# Tuning a minibinder against a cyanobacterial chemotaxis protein

The target is a chemotaxis signal transduction protein from Cyanobacteriota.

Target sequence: MAGKLTLSSQMSELPGSPNSGNLKQFLLFGQRESLFAVDLLAVREVLFLGQQPIAPVPNTRHFVLGLTNLRGEILAVADFGRFLRTEAVDSHSVHSRILILEAPDPRDGTLVMMRMGLAVSRVQGVISVHLDRMVSSMDVGEELAPFLRGLYDWTGRLVMILDVEAIAQSEGW

Starting minibinder: MNLKEIFEKLYESIYEKYVEENGGKTDITEEELEKLFRKEKKKHGQDDDSIDVFWKDLIKVVKEMQ

A model of the two together, with the target as the first chain:
């Protein structure tokens, strides 16, 4: 008994939609002047960065903020701004969020899901992406290229579509 | 960075502190590790429930390192 209606259950199972096979929902977020998106199904929740304690760990990569305890589960959190080698995400901004992302664990043959946090400067909403209109990423920065599914023109603006599974599987993060 | 590697780094930082505080002694016990870990986390304002969760995961990783 949940006693609640959730958009995630409604959105993930919309058999009455004639175009559900061609469209997928993505979470749109920004960092500086750039737009990014991740598959909404990979997003478990969105937290306020300034309200989530993160314990730093010495000698980790430059973009690792540290470890956080989310209701008894310890997760690593990365700063997306530092990953892009630009301004760190401002933990004092009310707009800053942590995206809790989930992907299959590549090092576990039991199909266990792994979770990680990604601190971002702002979340802008949910967009529908026509997957067949996504183009291959070319000439993007060396840091980001391995983690892109592609580029998408959304209302005249370029959106960089991230590959959450590549991020989860990467030793380079 | 994967979570296991981050916990390994956390262990290494605590181990280095133990060696510094104990005159270069390198044979830390699990009890000594837990005591130092909890001391450090309390110093940084973490509550006991959170420390317990962190410790459970840390010691699991440490035991896998042998």
């Amino acid at each position: 008994m949940a006693g609640k209606l959730t958009l995630s259950s409604q959105m993930s199972e919309l058999p009455g939609s004639p175009n559900s096979g061609n469209l997928k929902q993505f979470l749109l977020f920004g960092q500086r002047e750039s737009l990014f998106a991740v598959d909404l199904l990979a997003v478990r929740e969105v937290l306020f960065l300034g309200q989530q304690p993160i314990a730093p760990v010495p000698n980790t990569r430059h973009f690792v903020l540290g470890l956080t305890n989310l209701r008894g589960e310890i997760l690593a959190v990365a700063d997306f701004g530092r990953f892009l080698r630009t301004e760190a995400v401002d933990s004092h901004s009310v707009h800053s969020r942590i995206l809790i992302l989930e992907a299959p664990d590549p090092r576990d043959g039991t199909l266990v899901m792994m979770r990680m946090g990604l601190a971002v400067s702002r979340v802008q909403g949910v967009i529908s992406v026509h997957l067949d209109r996504m183009v291959s990423s070319m000439d993007v920065g060396e840091e980001l290229a391995p983690f892109l599914r592609g580029l998408y023109d959304w209302t005249g603006r370029l959106v960089m579509i991230l590959d959450v599974e590549a991020i989860a599987q990467s030793e380079g993060w | 960075m994967n979570l296991k590697e981050i916990f390994e780094k956390l262990y290494e930082s605590i181990y280095e502190k133990y060696v510094e505080e104990n005159g270069g002694k390198t044979d830390i016990t699990e009890e000594e590790l837990e005591k130092l870990f909890r001391k450090e986390k309390k110093k940084h304002g973490q509550d006991d429930d959170s420390i317990d969760v962190f410790w459970k995961d840390l010691i699991k990783v440490v035991k896998e390192m042998q």

All structures here are predicted, and every verdict on binding is computed from them rather than measured.

## The loop at position 46 and the helices around it

The first step is Q46F, at a binder loop residue that only grazes target A55. With this swap, the complex is predicted to form far more readily. F46 lies against target P53, I54 and A55, a nonpolar patch that probably suits an aromatic ring better than a polar amide. This variant becomes the reference, the best design so far, on which further swaps are made and judged.

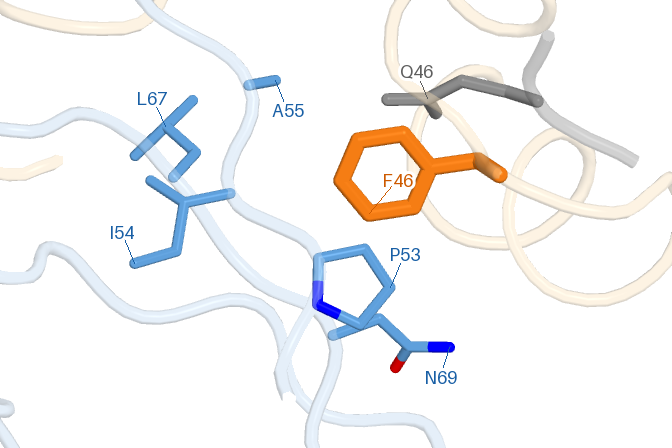
Q46F near target P53, I54 and A55, with the old side chain gray, the new one orange and target residues blue. Only one of the repeated predictions is pictured each time, with dashes for its possible hydrogen bonds; the text goes by what most predictions agree on, which may be fewer bonds.

Next comes F7V/H44I. In the binder's first helix, F7 rests on target L67 and I74; in its second, H44 meets target A55 and P56. Set against the reference, the variant is a weaker predicted binder. V7 hardly reaches L67, and I44 keeps only A55. Either loss of coverage could be responsible.

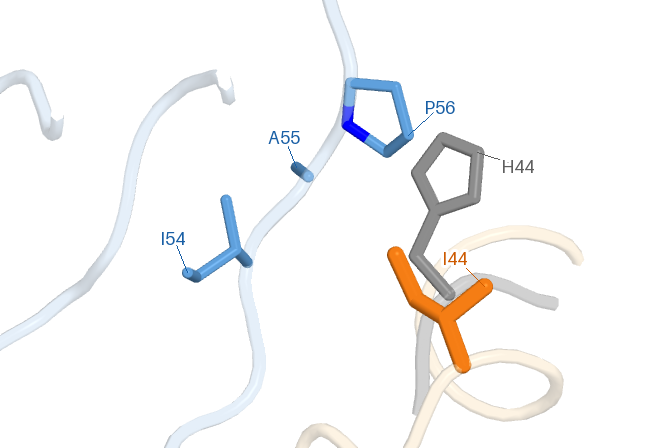
H44I beside target I54, A55 and P56.

L10A shortens a first-helix leucine that leans on target V57. This variant is expected to bind far less avidly than the reference. No reliable pose emerges, which suggests that the leucine supplies nonpolar bulk that a methyl group cannot replace.

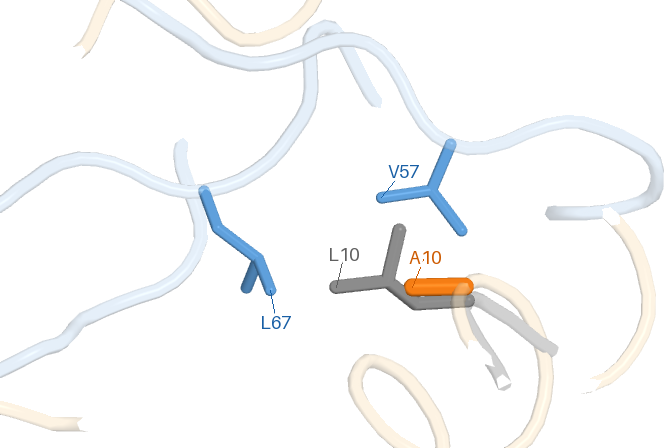
L10A overlaid on the earlier pose, near target V57 and L67.

In K9L/L10W/K41D/F54L, the original binder residues touch target T60, V57 and A55, respectively, while F54, in the third helix, spans target A55, L67, T68 and I74. For binding, the combination is predicted to be very harmful. L9 and W10 gain neighbors, but D41 nearly leaves A55 and L54 retains only I74. Losing the ring at 54 is a plausible cause, though it is not isolated.

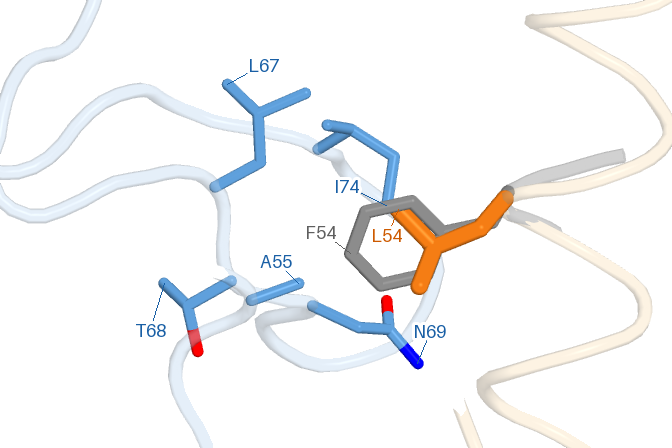
F54L with target A55, L67, T68, N69 and I74.

E40H changes a second-helix residue with no lasting target contact. In the model, this variant seems to bind less strongly than the reference. H40 makes no stable contact either, and binder S50 stops packing against target N69. The contacts do not explain how the effect travels.

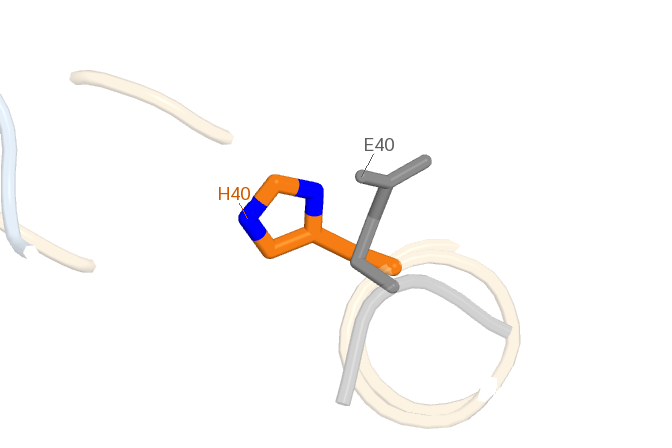
E40H, with no target residue close enough to be drawn.

F7G/H44F/F46V/F54Y alters binder residues that together cover target P53 to P56, L67, T68 and I74. With these swaps, the complex is predicted to form far less readily. The binder shifts: G7 loses its partners, F44 moves to target P58, and V46 only skims P56 and P58. Y54 hydrogen-bonds to the backbone of target P56, apparently too little to offset the disrupted packing.

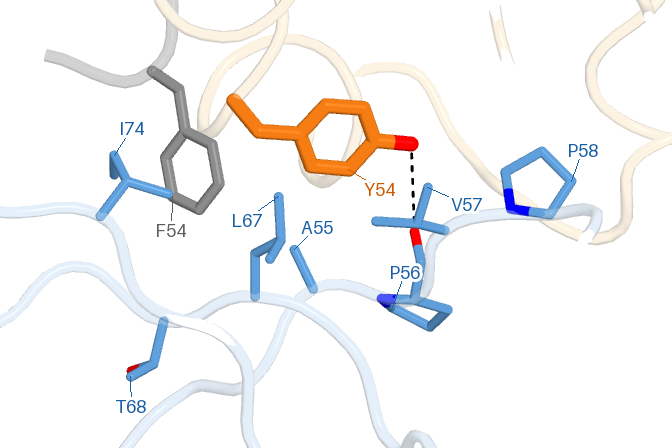
F54Y among target A55, P56, V57, L67 and I74.

## The N-terminus, the loop and the third helix

M1V/F54I pairs two separate sites. Binder M1 touches target V64, A76 and W173, with a backbone hydrogen bond to W173, while F54 covers the patch around target L67. The variant is a much weaker predicted binder than the reference. V1 contacts target M116 and W173 and bonds to the A168 backbone instead, and I54 reaches only I74. These smaller, branched side chains may fill their sites poorly.

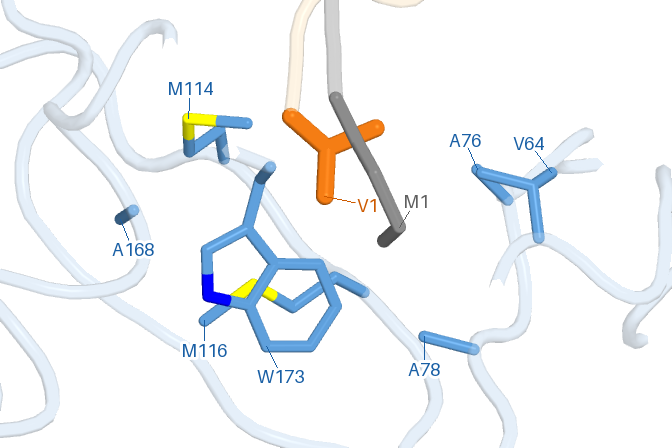
M1V near target V64, A76, M116, A168 and W173.

F46I replaces the binder ring that sits on target P53, I54 and A55. This variant is expected to bind much less avidly than the reference. I46 keeps P53 and A55 but misses target I54. Since isoleucine is also hydrophobic, the patch seems to need the ring's breadth as well as its nonpolar character.

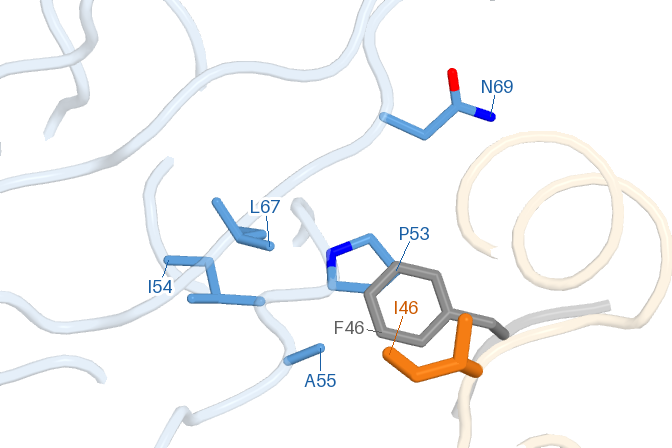
F46I beside target P53, I54 and A55.

F46D/F54L replaces the two binder phenylalanines that share target A55. The predicted effect on binding is severely harmful, and the model finds no dependable pose. Putting a carboxylate against a nonpolar patch is probably costly, although the smaller residue at 54 may contribute too.

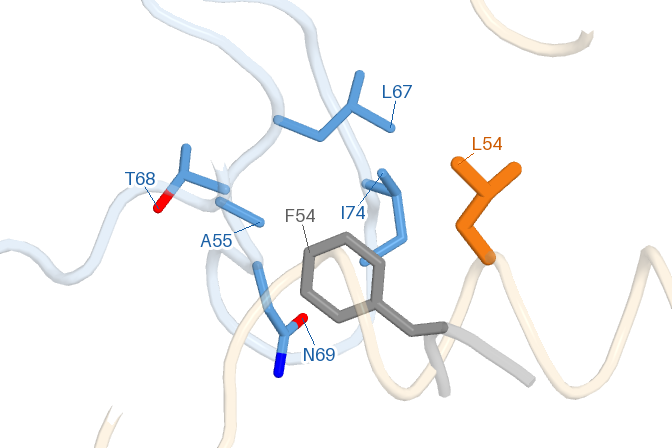
F54L overlaid on the earlier pose, near target A55, L67, T68 and I74.

S50V changes a third-helix serine that nestles against target N69 and hydrogen-bonds to it. The modelled variant appears to bind far less strongly than the reference, with no convincing placement on the target. Valine lacks the hydroxyl and adds a branch, so it may both leave N69 unpaired and crowd it.

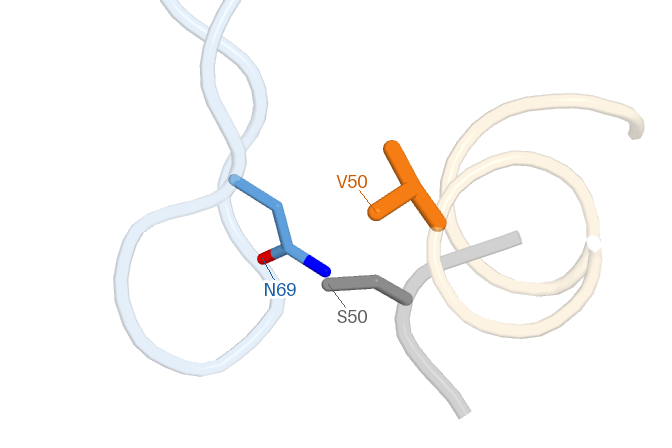
S50V next to target N69.

In N2H/K41V/F54Q/D57N, binder N2 starts against target R107, K41 against A55, F54 across the L67 patch, and D57 at the edge of I74. After these swaps, the complex is predicted to form much less readily. H2 and N57 behave like their predecessors, but V41 lets go of A55 and Q54 holds only I74. Suspicion again falls on the missing ring, without proof.

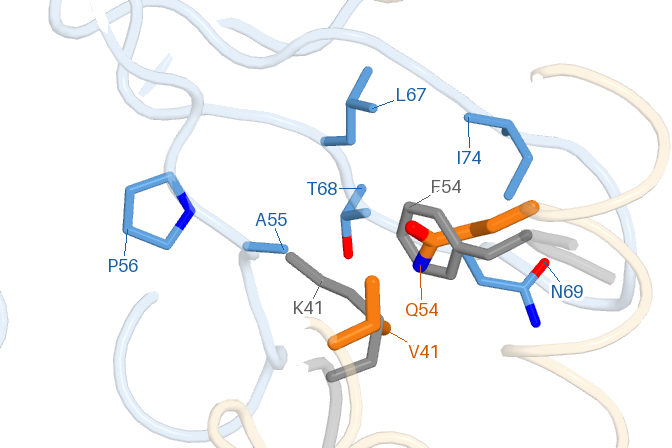
F54Q and K41V near target A55, L67, T68 and I74.

D57E lengthens a third-helix side chain that just brushes target I74. Compared with the reference, the variant is a weaker predicted binder. E57 now packs against I74, but binder F54 loses target A55. The added reach may disturb more useful packing nearby.

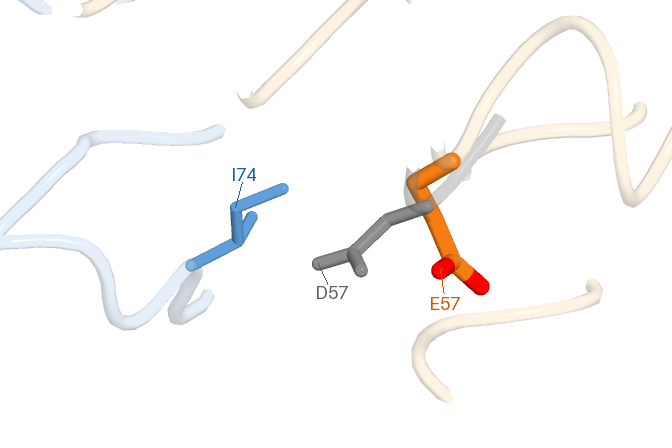
D57E beside target I74.

## Both ends of the binder and the first two helices

M1V/N2D changes the binder's tip, where M1 meets target V64, A76 and W173, and N2 meets target R107. The variant is expected to bind far less avidly than the reference. D2 forms a salt bridge with R107, but V1 gives up V64 and the backbone bond to W173. The charge pairing apparently cannot make up for a poorer fit at position 1.

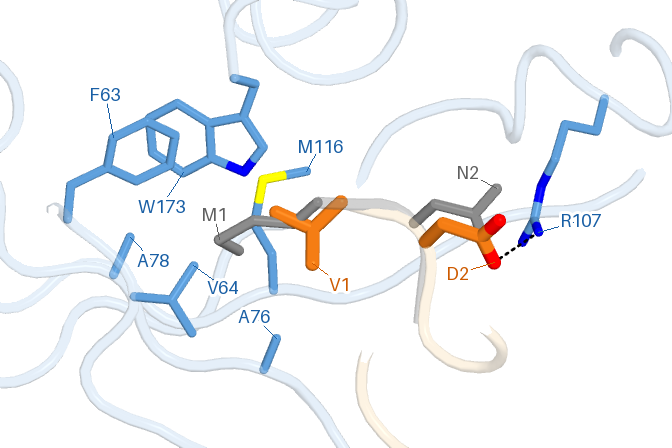
M1V and N2D near target V64, A76, R107 and W173.

I6K/D57K places lysines where binder I6 rests on target V57, T60 and L67, and where binder D57 grazes target I74. For binding, the pair is predicted to be very damaging. No trustworthy pose results. Burying a charge at position 6 is a likely problem, but the other lysine cannot be excused.

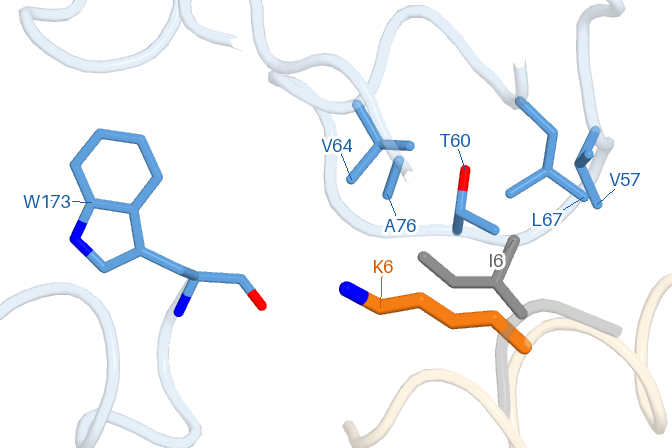
I6K overlaid on the earlier pose, among target V57, T60 and L67.

D57Y puts an aromatic ring at that same light contact with target I74. In the prediction, this variant seems to bind much less strongly than the reference. Y57 packs against I74, while binder M1, V53 and F54 lose target V64, N69 and A55, respectively. As with glutamate, extra size here may unsettle other contacts.

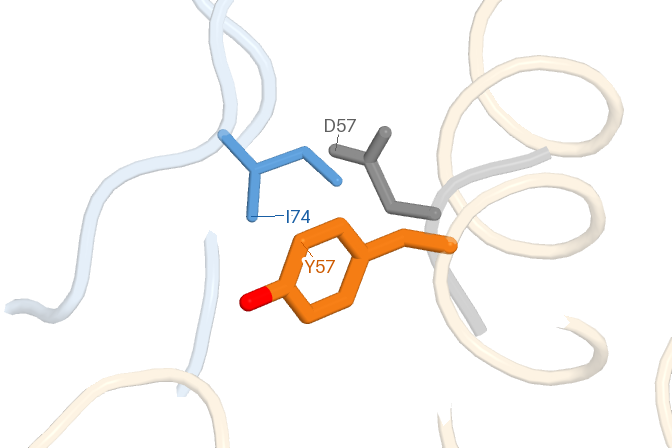
D57Y beside target I74.

The next step is M1P/N2D/I6L/E31K. Binder M1 and N2 occupy the region around target W173 and R107, I6 touches target V57, T60 and L67, and second-helix E31 has no regular partner. With these swaps, the complex is predicted to form more readily, and the variant becomes the reference.

P1 settles among target A76, M114, M116, A168 and W173. D2 makes both a salt bridge to R107 and a backbone hydrogen bond to W173. L6 keeps only L67, K31 makes no steady contact, and binder K9 gains a hydrogen bond to the backbone of target N59. A better-seated tip is a plausible explanation, but no single swap can be credited.

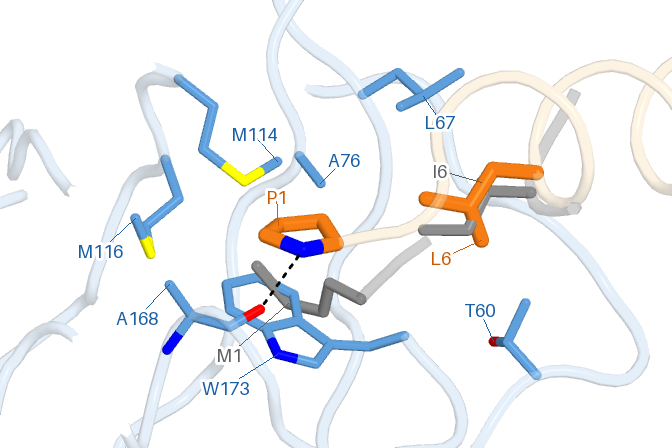
M1P and I6L with target L67, A76, M114, M116, A168 and W173.

S13G/H44E changes the binder residues lying against target P58 and P56, respectively. Set against the reference, the variant is a stronger predicted binder, and both swaps are carried forward. G13 scarcely touches P58, while E44 keeps the contact with P56. These contacts offer no clear reason for the gain.

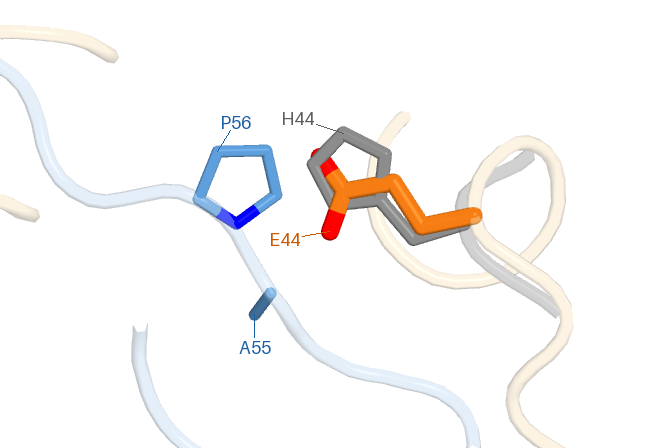
H44E beside target A55 and P56.

P1W/S50Y enlarges the binder proline tucked near target W173 and the serine bonded to target N69. The variant is expected to bind far less avidly than the reference, and it yields no credible pose. Either site may be too tight for a large ring.

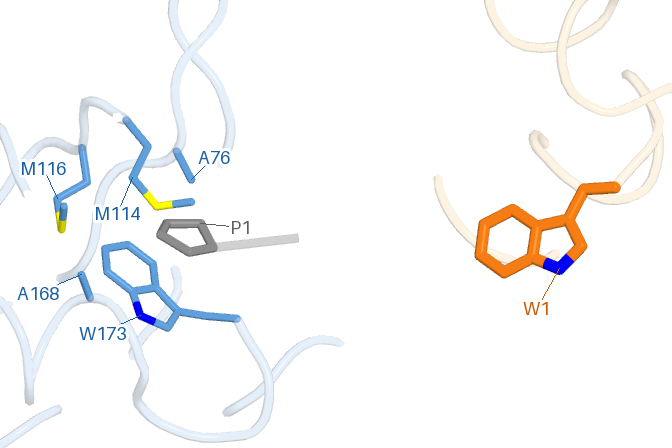
P1W overlaid on the earlier pose, near target M114, M116, A168 and W173.

L6F enlarges the binder leucine resting on target L67. For binding, the swap is predicted to be harmful. F6 reaches target T60, V64, L67, A76 and W173, but binder P1 loses target A168, D2 loses its backbone bond to W173, and K9 stops packing on target N59. The ring probably gains its contacts by displacing the tip.

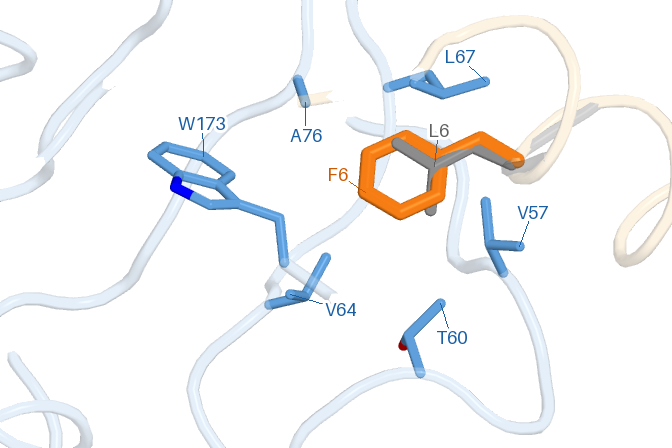
L6F among target T60, V64, L67, A76 and W173.

## What the target asks of a binder

The best design carries M1P/N2D/I6L/S13G/E31K/H44E/Q46F. Its interface is modelled with confidence, and it is predicted to bind far better than the start.

Final sequence: PDLKELFEKLYEGIYEKYVEENGGKTDITEKELEKLFRKEKKKEGFDDDSIDVFWKDLIKVVKEMQ

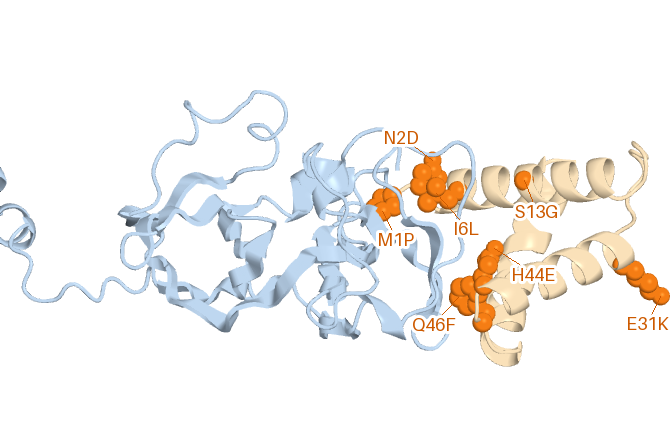
The whole final complex, with the target pale blue, the binder pale orange and side chains that differ from the start as orange spheres.

The predictions favor broad nonpolar coverage of the target's P53 to V57 loop and its L67 and I74 strands. Single swaps support phenylalanine at binder position 46 and leucine at 10. Phenylalanines at 7 and 54 also look important, although they were changed only in combinations. Binder V53 adds packing around target N69, G72 and I74.

Target N69 appears to want a small hydrogen-bonding partner, serine, at binder position 50. At the tip, the favored arrangement is proline at 1 near target W173 and aspartate at 2 facing target R107, with a medium-sized aliphatic residue at 6.

The predictions argue against shrinking or charging the hydrophobic anchors, removing the hydroxyl at 50, and adding bulk at 6 or 57, where new contacts come at the expense of existing ones.